The target is the antitoxin PezA from Eubacteriales, or possibly one domain of it: MILGERIKLLRKTLNLSQSEFGKKLGITESAVCSYENNRRIPSEQVIMAICREFNVNRPWLMDDEKNDMFLPEPIGILDELIVQYNLNDTEMEILKNYLALSITEREEFIKTLKKIF

The starting design is an antibody Fv, numbered sequentially along each chain: VH: QVQLVQSGAEVKKPGASVKVSCRASGYDFTKHYISWVRQAPGQGLEWMGWISPKSDKTDYSQKLQGRVTMTTDTSTNTVYMELRTLQSDDTAVYYCARFGLYYYYYYGSNGFDVWGQGTTVTVSS VL: DVVMTQSPLSLPVTLGQPASISCRSSQSLEDDFGNNYVNWFQQGPGQSPRRLIYKASNRDSGVPDRFSGSGSGTDFTLKISRVEAEDVGVYYCMQFFEMPFTFGGGTKVEIK

Structure prediction before any mutation:
Amino acid sequence: MILGERIKLLRKTLNLSQSEFGKKLGITESAVCSYENNRRIPSEQVIMAICREFNVNRPWLMDDEKNDMFLPEPIGILDELIVQYNLNDTEMEILKNYLALSITEREEFIKTLKKIF
Amino acid sequence: QVQLVQSGAEVKKPGASVKVSCRASGYDFTKHYISWVRQAPGQGLEWMGWISPKSDKTDYSQKLQGRVTMTTDTSTNTVYMELRTLQSDDTAVYYCARFGLYYYYYYGSNGFDVWGQGTTVTVSS
Amino acid sequence: DVVMTQSPLSLPVTLGQPASISCRSSQSLEDDFGNNYVNWFQQGPGQSPRRLIYKASNRDSGVPDRFSGSGSGTDFTLKISRVEAEDVGVYYCMQFFEMPFTFGGGTKVEIK
């Protein structure tokens, strides 16, 4: 799939120059120009950077005008895990609470868990 | 299994047109570009262009611009390549090849992971 | 257009011996993240091309581990550690860094 027209539409919607867009993504202005003009195909790293930096709906970018350009809320790492592994509400709450513990608290929790097994 | 199956060999006279088909199976046809690559007898490979089955958007090599047209039929998962105003140096084996794309749930390799069997087009007076 | 220059054009090899094929591009094929946009294909007699290596060094599934790719920037190499009879054919490098995609001229590997 040639992404250049969608990347250009995104950049224009964000009201960014090619230079400003590239700077936010860690790529050169020349690279942005090449992607937009369909001279180069963006790597997975570029696509991920676009989606993360600008809260872009990856299906819109890669696939179809029928999706919204932007996600309704910024993607966090916990949200990515929920989607990727299809976590239920209980699993999400467990993970959220575990990660909220300090390093010491996690060590104590694991120590306690090991006593049972 | 992923397959690309092409139409049979063609013999044409200079000035005629040829239309080669490439039928895809074993994957979501709309999620991969199809390229055409040709190989003249005893020669190397030449990229001709590609088409997105999703959008029908095409890009053609500058050498062939104006003579080549690529189309799709999503009801039959088929790509067509038409080359017009044939000359003797268009004699070649014509391959369709799937371009591996990144998709939201799929991390494929890039660049012509599946090829058709080839279609021999002979242009002779 | 990016020019891909392969060497040698013909490579006669004794069975069981190594083979090395060079591919050089007219410009860097490396992106801002260190990806190198070169694939290697093998074409046996009367057959369609088969991809061996993608993005310079990644071996495709089902490709024997005697095949390896290396290189970056403008210089790329395909190596066969021990040539077998089934390895006879023409090998092509291809760049897909910039359109139009272009192939090297090919290297014919044959058994002495």

All structures and outcomes here are computed predictions, untested by experiment.

The design sits across a target loop and nearby helices. Heavy-chain W50 and F99 and light-chain F101 gather around target I41. Light-chain F97 lies against target R40, while light-chain M99 makes a backbone hydrogen bond with target R39. Light-chain F33 covers target I27, Q45 and V46. Heavy-chain K54 forms a salt bridge with target D63, and CDR-H3 tyrosines reach target E44, R58, P59 and D63. Each mutant is compared with the template, meaning the best design so far.

Problem. Describe the predicted binding consequence of heavy-chain Y103D.

Solution. Improvement. The tyrosine rests on target D63 and hydrogen-bonds to it, whereas the aspartate only grazes target R58 and M62. Neighbouring heavy-chain Y102 now packs against M62. A smaller residue may let the loop settle, and an acid may suit the nearby arginine, although no salt bridge appears. This mutant becomes the template.

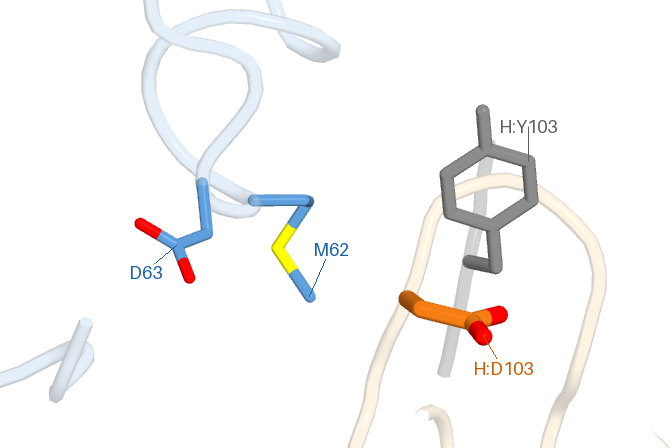
Heavy-chain Y103D near target M62 and D63, with the old side chain gray, the new one orange and target residues blue. These views use one predicted model apiece and draw its polar contacts as dashes; only those that persist from model to model count as bonds in the text.

Problem. In which direction, if any, does light-chain F97W move predicted binding?

Solution. Downward. Tryptophan lies against target R40 as phenylalanine does, and adds a backbone hydrogen bond to it. These contacts do not explain the decline, though the larger ring may fit less comfortably. F97 stays.

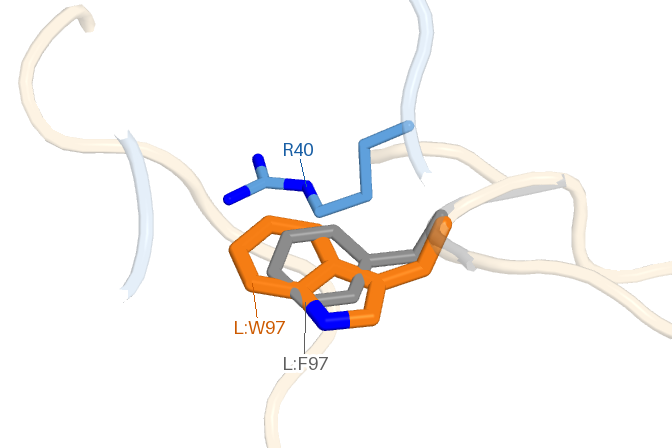
Light-chain F97W beside target R40, with the old binder overlaid on the new pose.

Problem. Is light-chain F97D predicted to bind more or less avidly than the template?

Solution. Far less avidly. An acid might seem a natural partner for target R40, but the mutant yields no reliable pose, so its contacts are uncertain. The arginine probably favors a flat ring to lie against, which aspartate cannot supply.

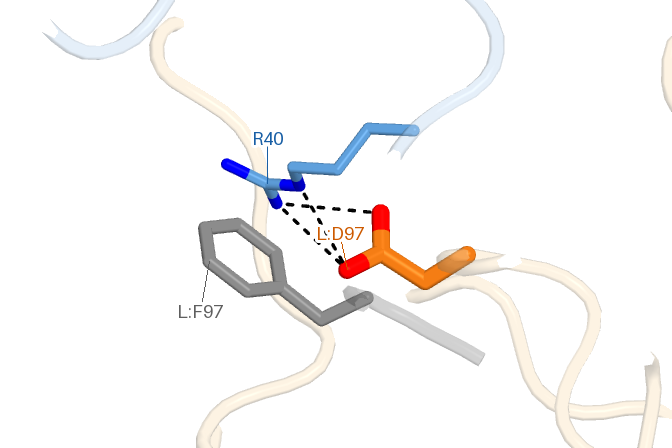
Light-chain F97D with target R40.

Problem. A binder must be at least as good as the template. Is light-chain F33T expected to clear that bar?

Solution. No, it falls short. The phenylalanine covers target I27, Q45 and V46, while threonine only brushes target S43 and Q45. The pose shifts, bringing heavy-chain Y33, W50 and D59 to target M1 but parting heavy-chain K54 from target D63 and heavy-chain K57 from target I2. Threonine seems too small for this largely hydrophobic patch.

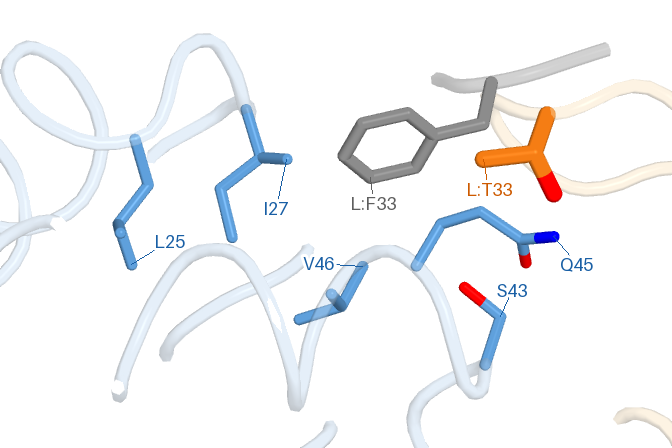
Light-chain F33T among target L25, I27, S43, Q45 and V46.

Problem. How does light-chain F101S alter predicted recognition of the target?

Solution. Recognition worsens. In the template the ring touches target I41 only lightly, and serine makes no lasting contact. A new salt bridge from heavy-chain K31 to target D63 does not compensate. The ring may help support the hydrophobic cluster around I41.

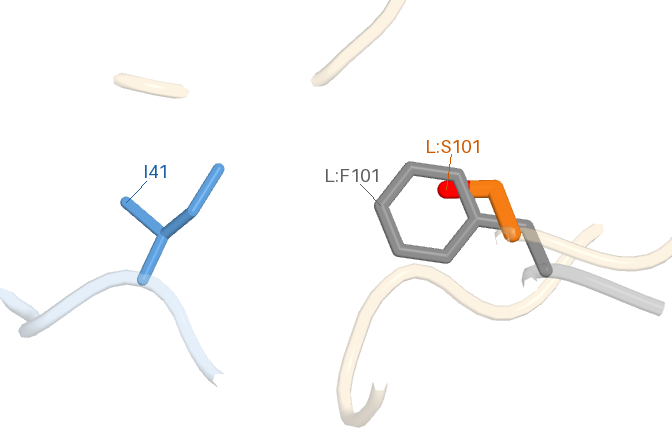
Light-chain F101S near target I41.

Problem. What is the predicted binding consequence of heavy-chain Y107S?

Solution. Negligible. The tyrosine leans on target E44 and serine loses that contact, which suggests that it contributes little. The template is kept.

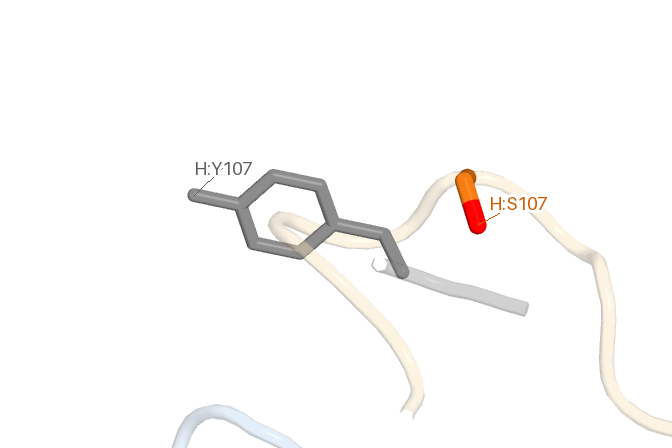
Heavy-chain Y107S, with the old binder overlaid on the new pose and no target residue near enough to draw.

Problem. Indicate the direction of any shift in predicted binding for light-chain Y37W.

Solution. Sharply upward. This CDR-L1 tyrosine only skims target S43, but tryptophan spreads across target I41, P42 and S43. The pose shifts: heavy-chain W50 and D59 reach target M1, and heavy-chain Y104 trades packing on target R58 for a backbone hydrogen bond. The broader ring probably fills space left open against the target loop. This mutant becomes the template.

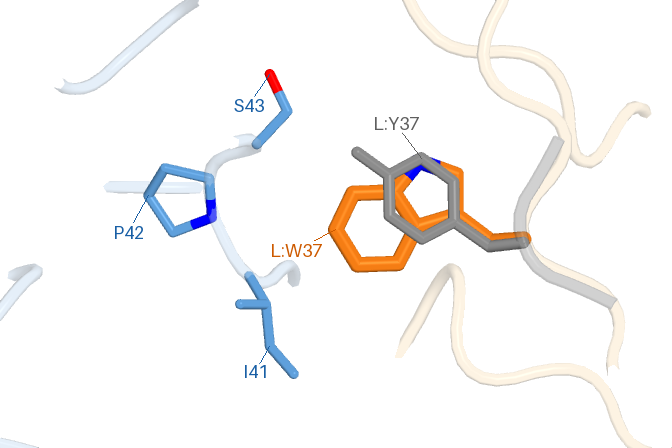
Light-chain Y37W with target I41, P42 and S43, the old binder overlaid on the new pose.

Problem. Should heavy-chain H32F bind more or less avidly than the template, by prediction?

Solution. About equally avidly. Neither side chain holds a contact with the target. Elsewhere, heavy-chain K57 gains a salt bridge to target E5, while heavy-chain D59 loses its hydrogen bond to the backbone of target M1. The change is not adopted.

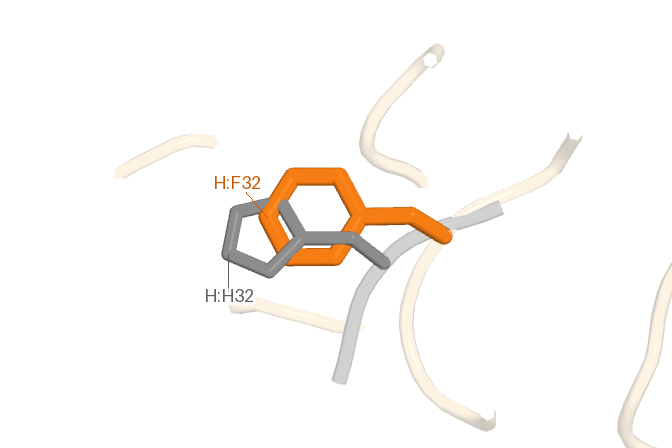
Heavy-chain H32F, with no target residue near enough to draw.

Problem. Is heavy-chain D28T+S55Y predicted to reach the standard of the template?

Solution. Yes, and it surpasses it. Position 28 stays clear of the target with either residue. In CDR-H2, S55 has no stable contact, but Y55 lies against target M1 and I2 and hydrogen-bonds to target R6. Meanwhile heavy-chain W50 and D59 release target M1, and light-chain F101 leaves target I41. A ring with a polar tip suits this mixed surface and is the likelier cause, but neither change is tested alone. Both enter the template.

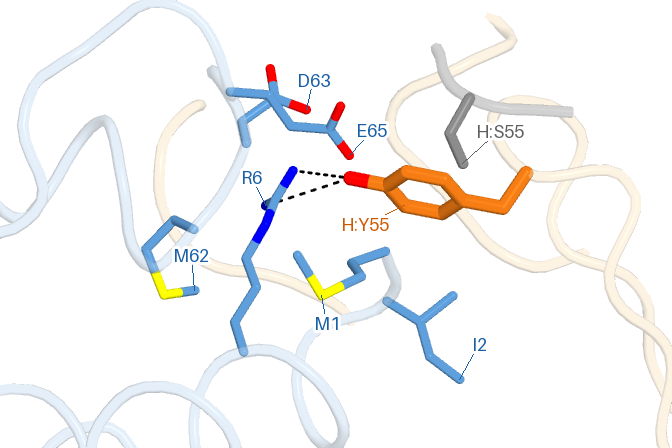
Heavy-chain S55Y with target M1, I2, R6, M62, D63 and E65.

Problem. What does heavy-chain Y33F plus light-chain V38L do to predicted recognition?

Solution. Recognition worsens. Heavy-chain position 33 loses a faint contact with target I2, and light-chain position 38 engages the target in neither form. Heavy-chain W50 comes off target I41, and heavy-chain K54 approaches the like-charged target R6. Heavy-chain Y55 gains a hydrogen bond to the backbone of target M1. This mutant alone cannot show which change is responsible.

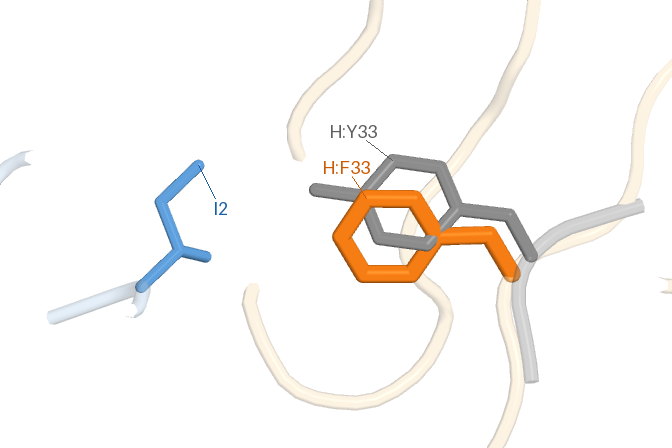
Heavy-chain Y33F near target I2.

Problem. Give a verdict on the predicted effect of heavy-chain K57R+Y106T on binding.

Solution. Neutral. Arginine keeps the lysine's packing on target I2 and adds a salt bridge to target E5. Threonine gives up the tyrosine's glancing contact with target R58, and light-chain D32 loses its hydrogen bond to the backbone of target T28. Gains and losses may cancel, or all may be minor. The template stands.

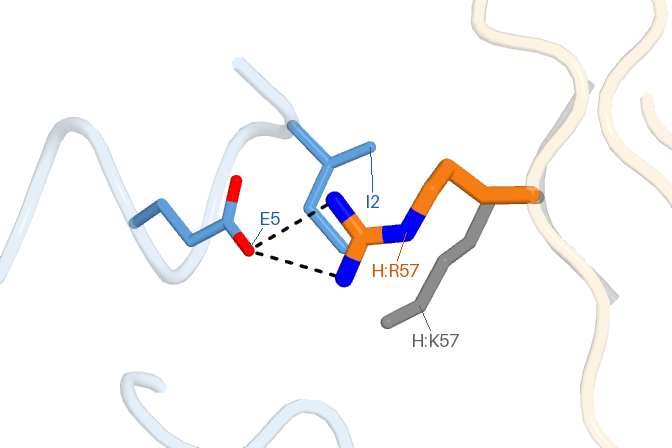
Heavy-chain K57R with target I2 and E5.

Problem. Which way, if either, does predicted binding move with light-chain D60A?

Solution. It holds about level. This CDR-L2 position has no persistent target contact as aspartate or alanine, so its charge seems unimportant here. D60 is retained.

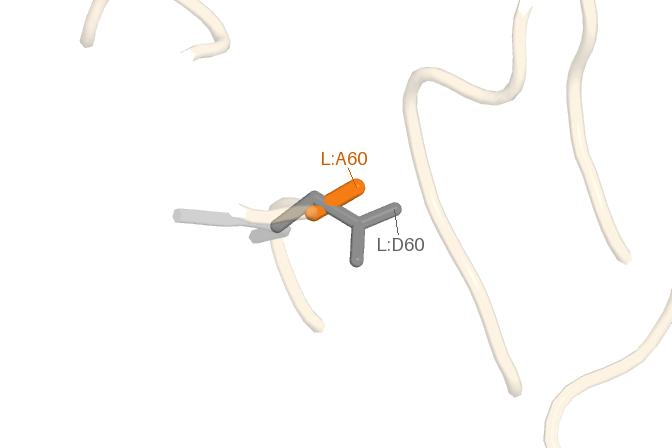
Light-chain D60A, with no target residue near enough to draw.

Problem. Is heavy-chain Y105N plus light-chain F33T expected to bind more or less avidly than the template?

Solution. Less avidly. Heavy-chain position 105 grazes target R58 before and after. Light-chain T33 hydrogen-bonds to target S43 and rests on Q45, but abandons I27 and V46. Heavy-chain Y55 gains a bond to the backbone of target M1. Since F33T also fares worse alone on an earlier template, the lost hydrophobic cover is the likely cause, though Y105N may contribute.

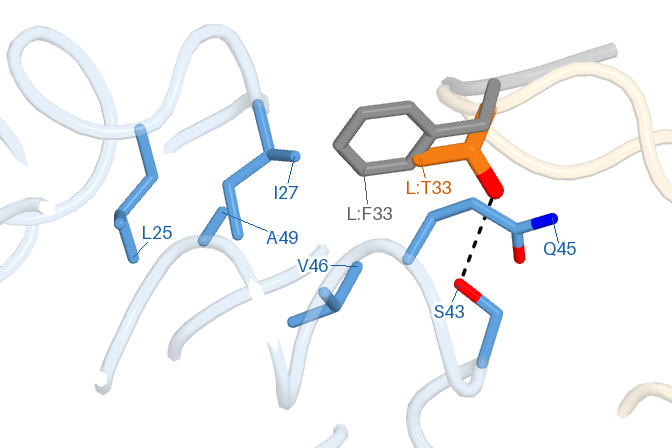
Light-chain F33T among target L25, I27, S43, Q45, V46 and A49.

Problem. With the template as the bar, is heavy-chain F99L predicted to clear it?

Solution. No, it falls below. Phenylalanine presses against target I41, which leucine scarcely reaches. Both are hydrophobic, so the ring's reach and shape probably matter.

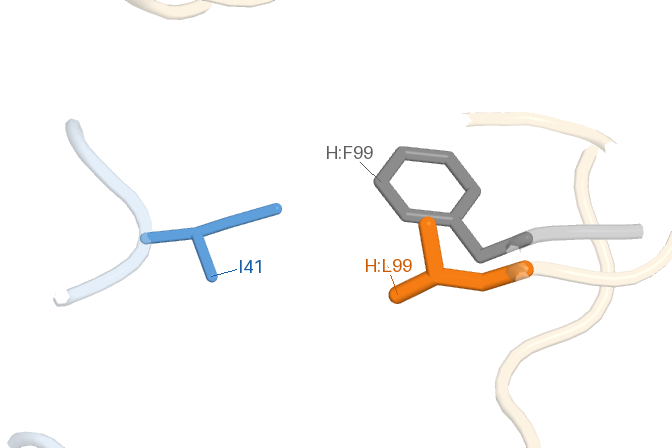
Heavy-chain F99L beside target I41.

Problem. How is heavy-chain Y33F alone predicted to affect recognition?

Solution. Recognition worsens. As in the double mutant, the light touch on target I2 disappears and heavy-chain W50 leaves target I41, while heavy-chain Y55 bonds to the backbone of target M1. Removing the hydroxyl is therefore enough for a predicted decline, without light-chain V38L. It may help hold W50 in position.

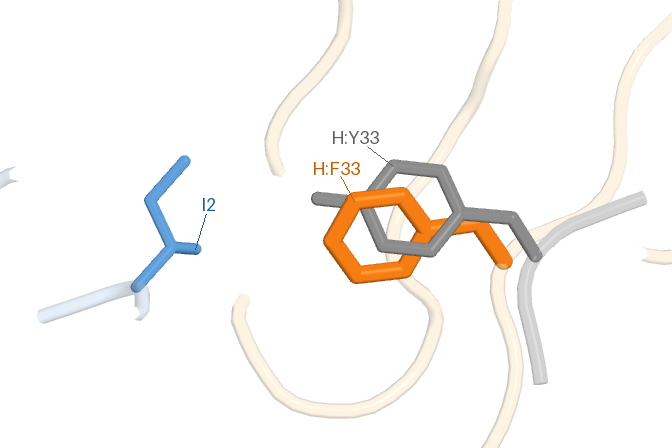
Heavy-chain Y33F on its own, near target I2.

Problem. Sum up the predicted binding consequence of light-chain D32M+F97R.

Solution. Decline, and a large one. Methionine keeps the aspartate's contact with target I27 but loses its hydrogen bond to the backbone of target T28. Arginine replaces the ring on target R40 with a nearby like charge. Light-chain F33 also leaves target I27, and new contacts from heavy-chain Y55 to target M1 and D63 do not compensate. Repulsion and the missing ring are plausible causes, but the two changes are not separated.

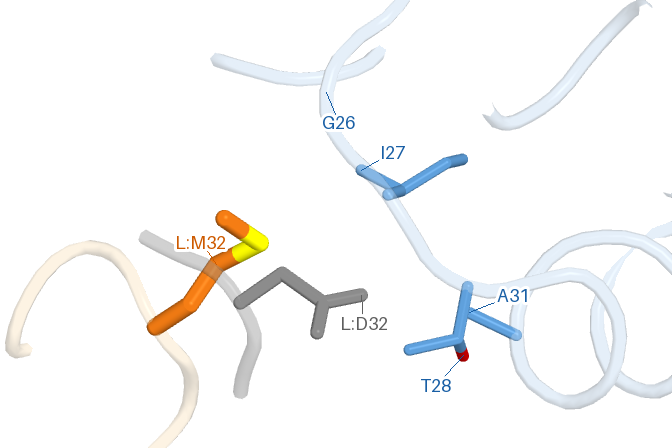
Light-chain D32M with target G26, I27, T28 and A31.

The best design overall carries heavy-chain D28T+S55Y+Y103D and light-chain Y37W. It has a confidently modelled interface and is predicted to bind far better than the start.

Its sequence is: VH: QVQLVQSGAEVKKPGASVKVSCRASGYTFTKHYISWVRQAPGQGLEWMGWISPKYDKTDYSQKLQGRVTMTTDTSTNTVYMELRTLQSDDTAVYYCARFGLYDYYYYGSNGFDVWGQGTTVTVSS VL: DVVMTQSPLSLPVTLGQPASISCRSSQSLEDDFGNNWVNWFQQGPGQSPRRLIYKASNRDSGVPDRFSGSGSGTDFTLKISRVEAEDVGVYYCMQFFEMPFTFGGGTKVEIK

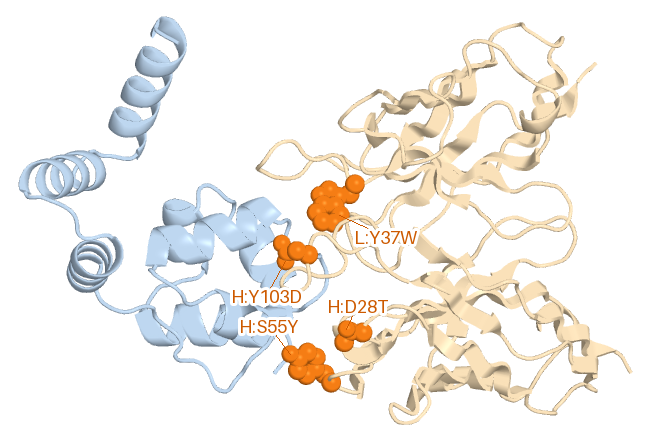
The final complex, with the target pale blue, the binder pale orange and side chains that differ from the start as orange spheres.

The predictions favor aromatic side chains around the target's R39 to S43 loop: tryptophan at light-chain 37 across I41, P42 and S43, phenylalanine at heavy-chain 99 with heavy-chain W50 against I41, and phenylalanine at light-chain 97 on R40. Light-chain F33 should keep its ring over target I27, Q45 and V46. Light-chain F101 and heavy-chain Y33 appear worth preserving despite little direct contact.

Around this core, the favored design places heavy-chain Y55 against target M1, I2 and R6, and prefers aspartate to tyrosine at heavy-chain 103. It keeps polar links from heavy-chain K54 to target D63, and from light-chain D32, N35 and M99 to target T28, Q45 and R39 respectively. Heavy-chain 32 and 107 and light-chain 60 tolerate the changes tried.

The predictions argue against shrinking the core rings, and against enlarging light-chain 97 or placing a charge there. An added hydrogen bond or salt bridge is not enough by itself to expect better binding, especially when hydrophobic packing is lost.